Student: The target is a signal peptide and transmembrane protein from Pirellulaceae, possibly just one domain of it: MWQFQDFAAPTPGAARDQSAGQCYTAHWNADGHDWVCHTAGGSNGISFGDPDGSLHVSLLPVGDDTLPVATEQSIRGDVWNVTLPQGDSQYSLRLALRVIEATETRLVIEPTLSIQTLLLDTHPTLDLTALGDCGAIFDEGDTLGDGSPPISTVKLHGETGSIAVLLAPTDAPFTTDLRREGHLQLRLFGEFLEKGVIRKARPWIVLDRSKQGISESELQAYLKRLGETPLPLTA

The starting nanobody, numbered sequentially along its chain, is: QVQLQESGGGLVQPGGSLRLSCAASGSDDILLFNGWYRQPPGKQREWVATIYSFGVPYYADSVKGRFAISRDNAKNTVYLQMNDLKPEDTAVYYCNAKGRFSSSWGQGTQVTVSS

Co-folded model of the target and the binder:
């Protein structure tokens, strides 16, 4: 179950270094291991993974852009919700982060991202990123042909564990694979966003701390489950 | 290329305090987080603390309530305040930094807690 994180001075000299508004945080304890998420919006985006950062995924603005400032969080069942109103940004963002599966060694999450704009002629983008440890490598599976079909899975495996992203047919054609050696980077959105229209992206993300990693059969099973999961209704 | 330089290690009696520093130089990448790790004699390196952007800290259970991680953006320096030190805190302490495009480790600083 998601729980809010309390940072009220639990240690001497409580860490503080911020240039944005309030930071919103939550954690999920699975058999003694905490999985964490946090954001204030802005240039540092939204983060989730292990507390130590060894398995860490970010949703980051592209280039010199910034996310809107986060102003609100809530927990509803297994979903952590964050609202990032547009303000001076090109778009507003709402995050609903649902836990699909959580154990001491594995987290499977569904970030549902909803964007909307009050502007004319916008093309919002957002990068889903993870930087692997030294020597981390991608799988070489050719599941849909060389560079032609939409991407369905991307997996980065290293000494600290594995990170995989799964894309249903409703997301894959609208996602750009910008991976580099040891660096997972998937660009979400980017198409014209008509004023007042809500557009969504809903990848699944698997974080696994084990040395065995995430098997191909597990990835295919998750991808099937993702495809069978109805897309949330608008608003 | 980011270079990290730790300082502040030394010999201290049980119950004492030390403050470690980790100064970063040579990078224009946006910093996502900094961490401290330690390697006790004859043991594997273990996580101590991490500070994320906006000042959000996380601690290993063994140091909660005794250690505090902080960051000074103007000096591009991360600190680890270590209070109520115990013999089991004896280790080489390493800092790291992770940006959008790269990560780096320091060379380490020795902390010895002994009577």
């Amino acid at each position: 179950m998601w729980q809010f994180q309390d940072f009220a001075a639990p240690t001497p000299g409580a860490a503080r270094d911020q240039s944005a508004g309030q930071c919103y945080t939550a954690h999920w304890n699975a058999d003694g291991h905490d999985w964490v998420c946090h954001t204030a919006g802005g240039s540092n985006g939204i983060s989730f993974g292990d507390p130590d950062g060894s398995l860490h995924v970010s949703l980051l603005p592209v280039g010199d852009d910034t996310l809107p400032v986060a102003t609100e969080q809530s927990i509803r069942g297994d979903v952590w919700n964050v609202t990032l109103p547009q303000g001076d940004s090109q778009y507003s963002l709402r995050l609903a982060l649902r836990v699909i599966e959580a154990t001491e060694t594995r987290l499977v999450i569904e970030p549902t991202l909803s964007i909307q704009t009050l502007l004319l002629d916008t093309h919002p983008t957002l990068d889903l990123t993870a930087l692997g440890d030294c020597g981390a490598i991608f799988d070489e599976g050719d599941t849909l042909g060389d560079g032609s079909p939409p991407i369905s899975t991307v997996k980065l495996h290293g000494e600290t564990g594995s990170i995989a992203v799964l894309l249903a047919p409703t997301d894959a054609p609208f996602t750009t694979d910008l991976r580099r050696e040891g660096h997972l980077q998937l660009r979400l959105f980017g198409e014209f966003l008509e004023k007042g229209v809500i557009r969504k992206a809903r990848p699944w993300i698997v974080l696994d701390r084990s040395k065995q990693g995430i098997s191909e059969s597990e990835l295919q099973a998750y991808l099937k489950r993702l495809g069978e999961t109805p897309l949330p209704l608008t608003a | 290329q980011v270079q990290l330089q730790e300082s502040g290690g030394g010999l201290v009696q049980p119950g004492g305090s030390l403050r470690l520093s980790c100064a970063a130089s040579g990078s224009d990448d946006i910093l996502l987080f900094n961490g401290w790790y330690r390697q006790p004699p004859g043991k594997q390196r273990e996580w101590v603390a991490t500070i994320y952007s906006f000042g959000v800290p996380y601690y290993a259970d063994s140091v909660k309530g005794r250690f505090a991680i902080s960051r000074d953006n103007a000096k591009n320096t991360v600190y680890l305040q270590m209070n109520d030190l115990k013999p089991e805190d004896t280790a080489v302490y390493y800092c790291n930094a992770k940006g959008r495009f790269s990560s780096s480790w320091g060379q380490g600083t020795q902390v010895t807690v002994s009577s």

All structures and effects on binding here are model predictions, not measurements.

The first trial is L31->Y, in the binder's CDR1. What happens?

Tutor: The ranking is essentially unchanged, so the starting design remains the reference, the best design so far. Leucine only grazes the target's N44, and the larger tyrosine does no more.

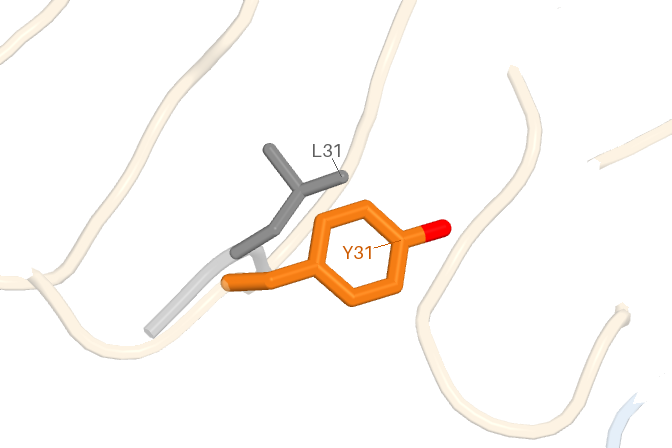
L31->Y, with the old side chain gray and the new one orange; target residues, blue in these close-ups, are too distant to appear here. In every panel, a dashed line is a polar contact in that particular model; only those that persist from model to model count as bonds in the text.

Student: What about S103->L, in CDR3?

Tutor: It is predicted to be advantageous and becomes the reference. Both serine and leucine merely brush the target's L131, and the binder's K98 loses its hydrogen bond to the L131 backbone, so the contacts don't explain the gain.

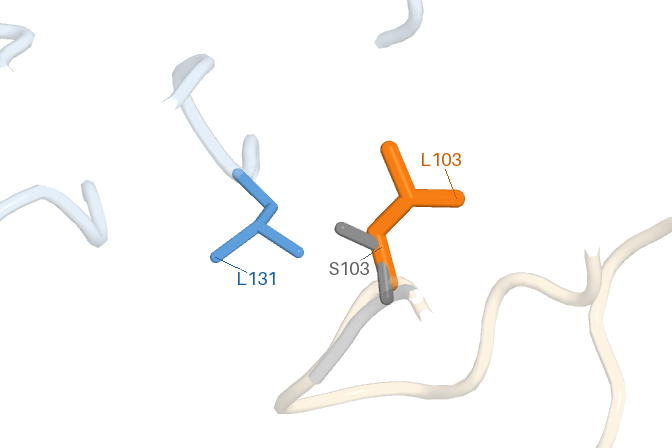
S103->L beside the target's L131.

Student: How does I30->N/Y52->F fare, in CDR1 and CDR2?

Tutor: It ranks lower and is dropped. Asparagine gives up isoleucine's packing against the target's S43. Phenylalanine still rests on the target's H38 and H56 but, lacking tyrosine's hydroxyl, loses the hydrogen bonds to the backbone of D50, P51 and G53. Either loss could be responsible.

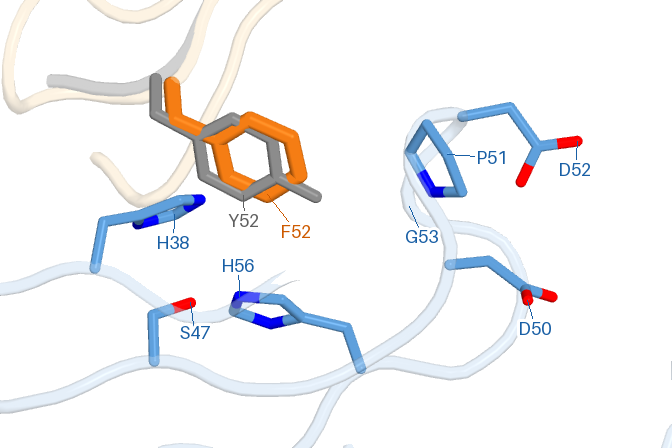
Y52->F among the target's H38, H56 and D50 to G53.

Student: And K98->I, in CDR3?

Tutor: By the model, this variant is less likely to bind. Lysine lies against the target's L131, whereas isoleucine hardly reaches it. A hydrophobic neighbor might seem to suit isoleucine, but lysine's length probably matters more. K98 stays.

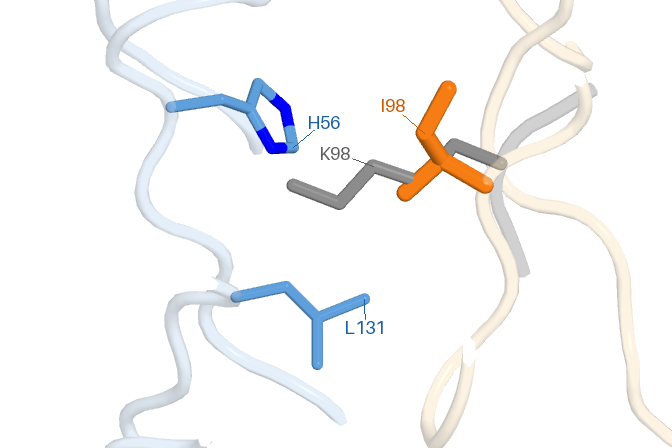
K98->I near the target's H56 and L131.

Student: What comes of Y52->L/R100->K, in CDR2 and CDR3?

Tutor: The pair is predicted to be severely damaging and is discarded. No reliable pose emerges, so only the old contacts can guide us. Leucine has neither the ring nor the hydroxyl that Y52 uses. In the reference, R100 sits against the target's L60 and hydrogen-bonds to the P61 backbone. I suspect the lost tyrosine, though this trial can't separate the replacements.

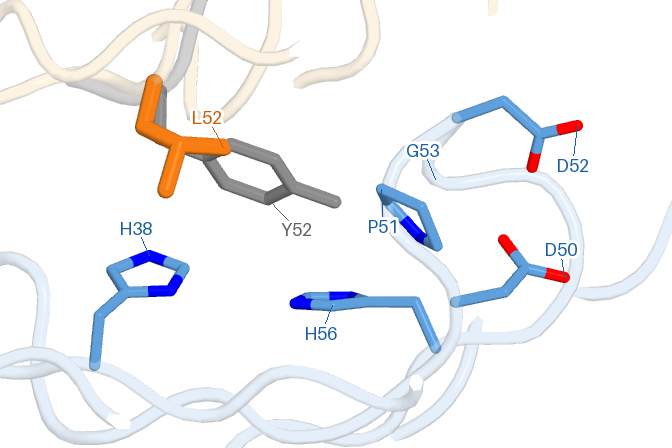
Y52->L with the target's H38, H56 and D50 to G53.

Student: Next is F54->K/P57->G, both in CDR2.

Tutor: That ranks far lower, with no dependable placement on the target, and the reference stands. F54 normally covers the target's C23, T39, A40 and N44, while P57 meets its F7. Lysine brings a charge to an uncharged patch and glycine may loosen the loop, so both are plausible causes.

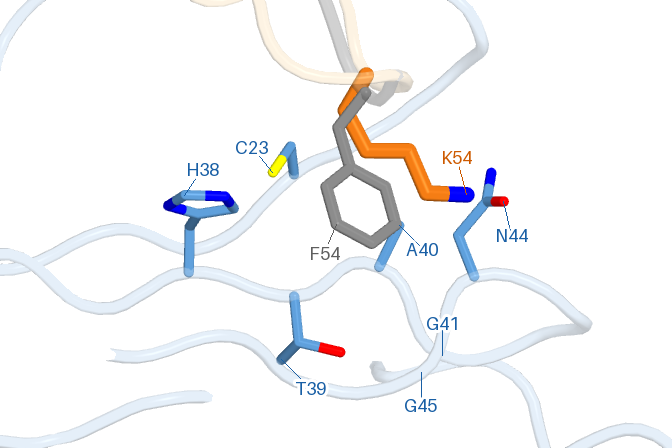
F54->K laid onto the reference pose, near the target's C23, T39, A40 and N44.

Student: What about F54->L/F101->V, in CDR2 and CDR3?

Tutor: The model finds it much less likely to bind, so neither is kept. Leucine retains the target's C23 and A40 and adds A20, but loses T39 and N44. Valine holds on to H183 but loses phenylalanine's contact with R180. The binder's Y58 gains a hydrogen bond to the target's H38, evidently not enough to compensate. The blame could lie at either position.

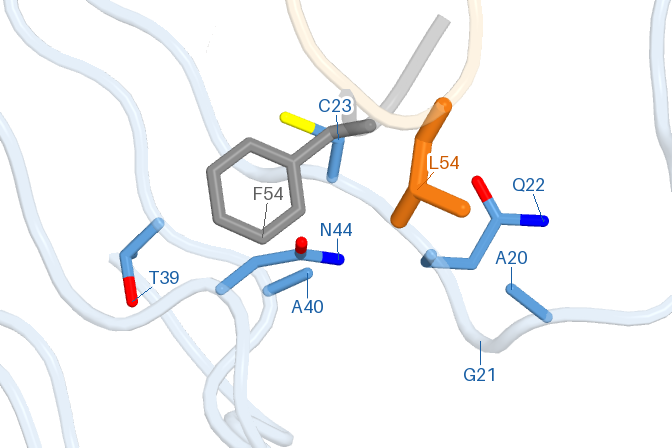
F54->L with the target's A20, C23, T39, A40 and N44.

Student: And R100->Q/F101->Y, side by side in CDR3?

Tutor: These are predicted to be tolerated, with no clear gain, so the reference is unchanged. Glutamine still lies on the target's L60, and a hydrogen bond from its own backbone to H183 replaces arginine's bond to P61. Tyrosine keeps H183 but not R180, while the binder's K98 regains its bond to L131. Gains and losses may cancel, and a positive charge at 100 seems dispensable.

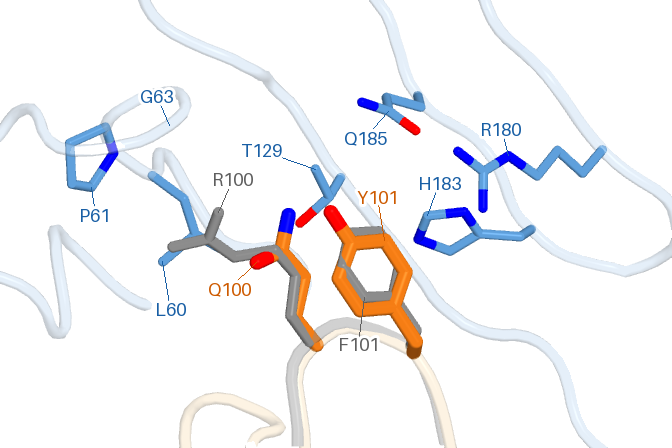
R100->Q/F101->Y near the target's L60, P61, R180 and H183.

Student: What does L32->V do in CDR1?

Tutor: It is predicted to be damaging, and leucine stays. L32 lightly touches the target's N44, H56, S58 and L60, while the shorter valine skims only H56 and S58. Even glancing contacts may add up.

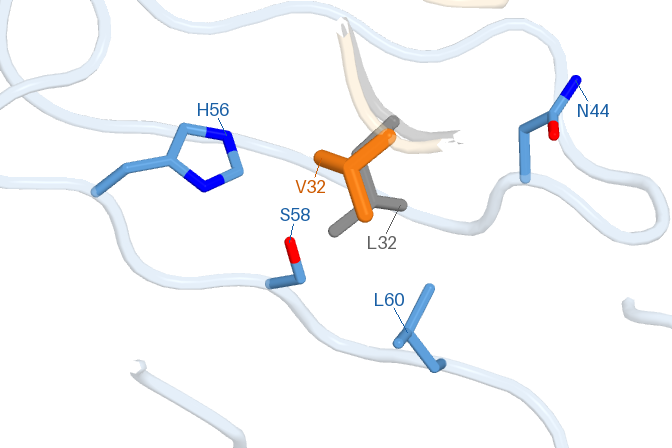
L32->V facing the target's N44, H56, S58 and L60.

Student: How about F54->P?

Tutor: This one ranks higher and is the new reference. Proline keeps the target's C23 and N44, lets go of T39 and A40, and the pose shifts. Its ring restricts the backbone, which may hold CDR2 in a favorable shape. A large aromatic group is apparently unnecessary here, although the leucine variant warns against assuming that any smaller hydrophobic residue will do.

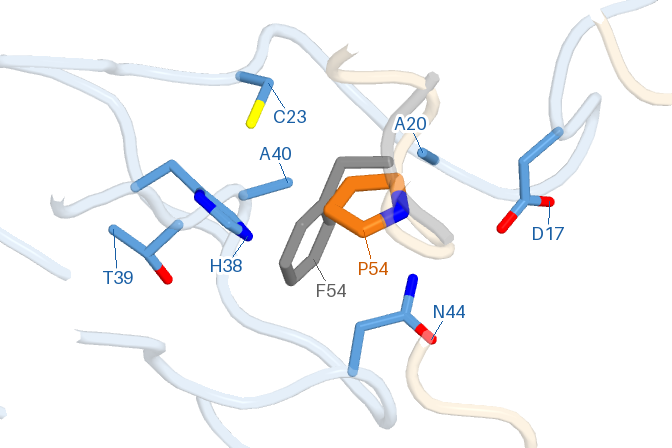
F54->P with the target's C23, T39, A40 and N44.

Student: What happens with I30->R/F101->Y?

Tutor: Binding is less likely, by the model, and the pair is set aside. In the current reference, I30 has no persistent target contact. Arginine leans on the target's S43 and hydrogen-bonds to the backbone of S43 and G63, while tyrosine keeps H183 and loses R180. Pinning down and desolvating a flexible, charged side chain may cost more than its bonds return, but neither replacement is isolated.

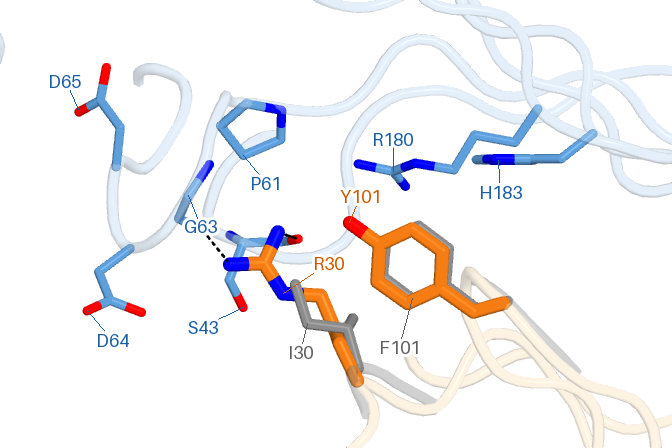
I30->R/F101->Y near the target's S43, G63, R180 and H183.

Student: And F33->L/F101->Y, in CDR1 and CDR3?

Tutor: Together they are predicted to be advantageous, and both enter the reference. Leucine stays against the target's H56 but leaves G53, whose backbone now takes a hydrogen bond from the binder's K98. Perhaps the smaller side chain makes room for it. This time tyrosine preserves contact with both R180 and H183. Since F101->Y has appeared in unchanged, lower and higher rankings, always with a partner, its own contribution is unknown.

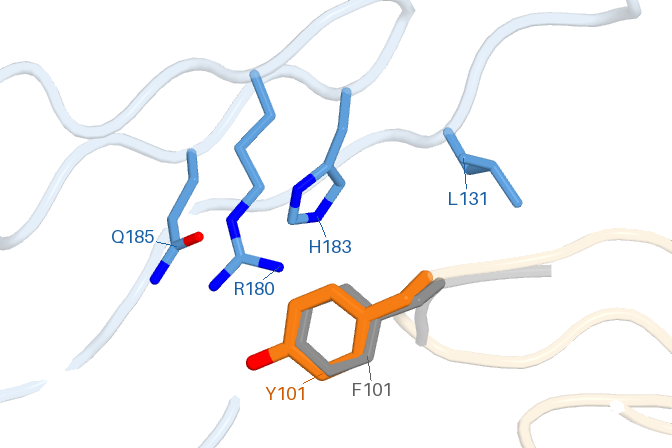
F101->Y beside the target's R180 and H183.

Student: What about L31->I?

Tutor: It ranks about level, so L31 remains. Neither side chain makes lasting contact with the target, which fits the earlier indifference to tyrosine.

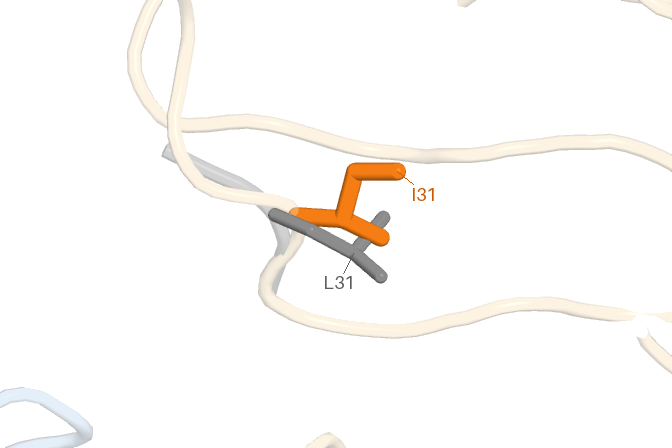
L31->I, with no target residue near enough to be drawn.

Student: And Y52->E?

Tutor: It is predicted to be highly damaging and is rejected. The model cannot settle on a pose. Glutamate removes the ring that lies against the target's H38 and H56, along with the hydroxyl, and would put a negative charge near the target's D50 and D52. As a lone replacement, it gives the clearest evidence that position 52 matters.

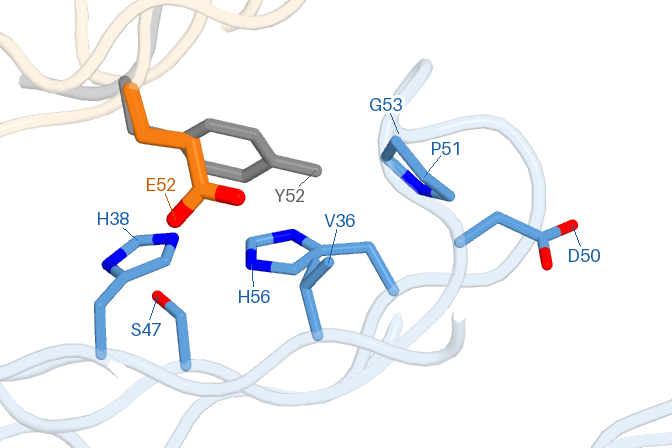
Y52->E laid onto the reference pose, near the target's H38, D50, P51, G53 and H56.

Student: Which design comes out best overall?

Tutor: The one carrying F33->L/F54->P/F101->Y/S103->L. It ranks far above the start, and its interface is predicted with confidence: QVQLQESGGGLVQPGGSLRLSCAASGSDDILLLNGWYRQPPGKQREWVATIYSPGVPYYADSVKGRFAISRDNAKNTVYLQMNDLKPEDTAVYYCNAKGRYSLSWGQGTQVTVSS

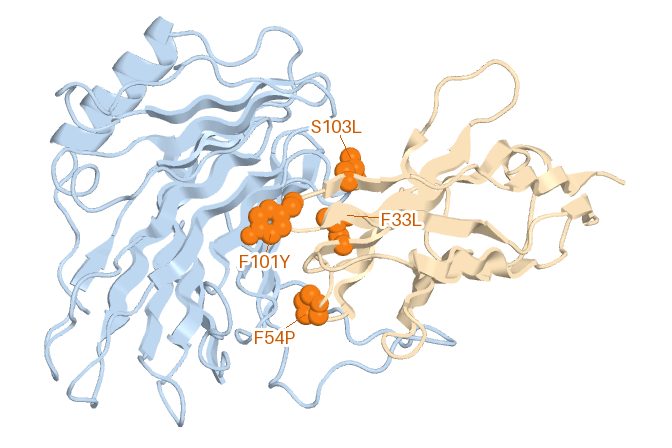
The final complex, with the target pale blue, the binder pale orange and the side chains that differ from the start as orange spheres.

Student: So what does this target want from a binder?

Tutor: The predictions favor a firm hold on the target's D50 to G53 loop and the neighboring H38 and H56. The binder's Y52 is central, apparently supplying both an aromatic face and a hydrogen-bonding hydroxyl. Its W47, T50 and Y58 also contact that loop, while S53 bonds to the target's N44 and V56 meets C23, T25 and H38, though none of these is varied.

Around that core, the model prefers proline at binder position 54, leucine's reach at 32, and a long lysine at 98 that bonds to the target's G53 and L131 backbone. It favors leucine at 33 together with tyrosine at 101, whose ring meets the target's R180 and H183. Leucine at 103 helps for unclear reasons, and position 31 appears permissive.

The predictions argue against replacing Y52, especially with an acid, and against shortening 32 or 98. Paired replacements also cast doubt on lysine or leucine at 54, glycine at 57, valine at 101, and asparagine or arginine at 30. Extra hydrogen bonds alone do not guarantee a higher ranking.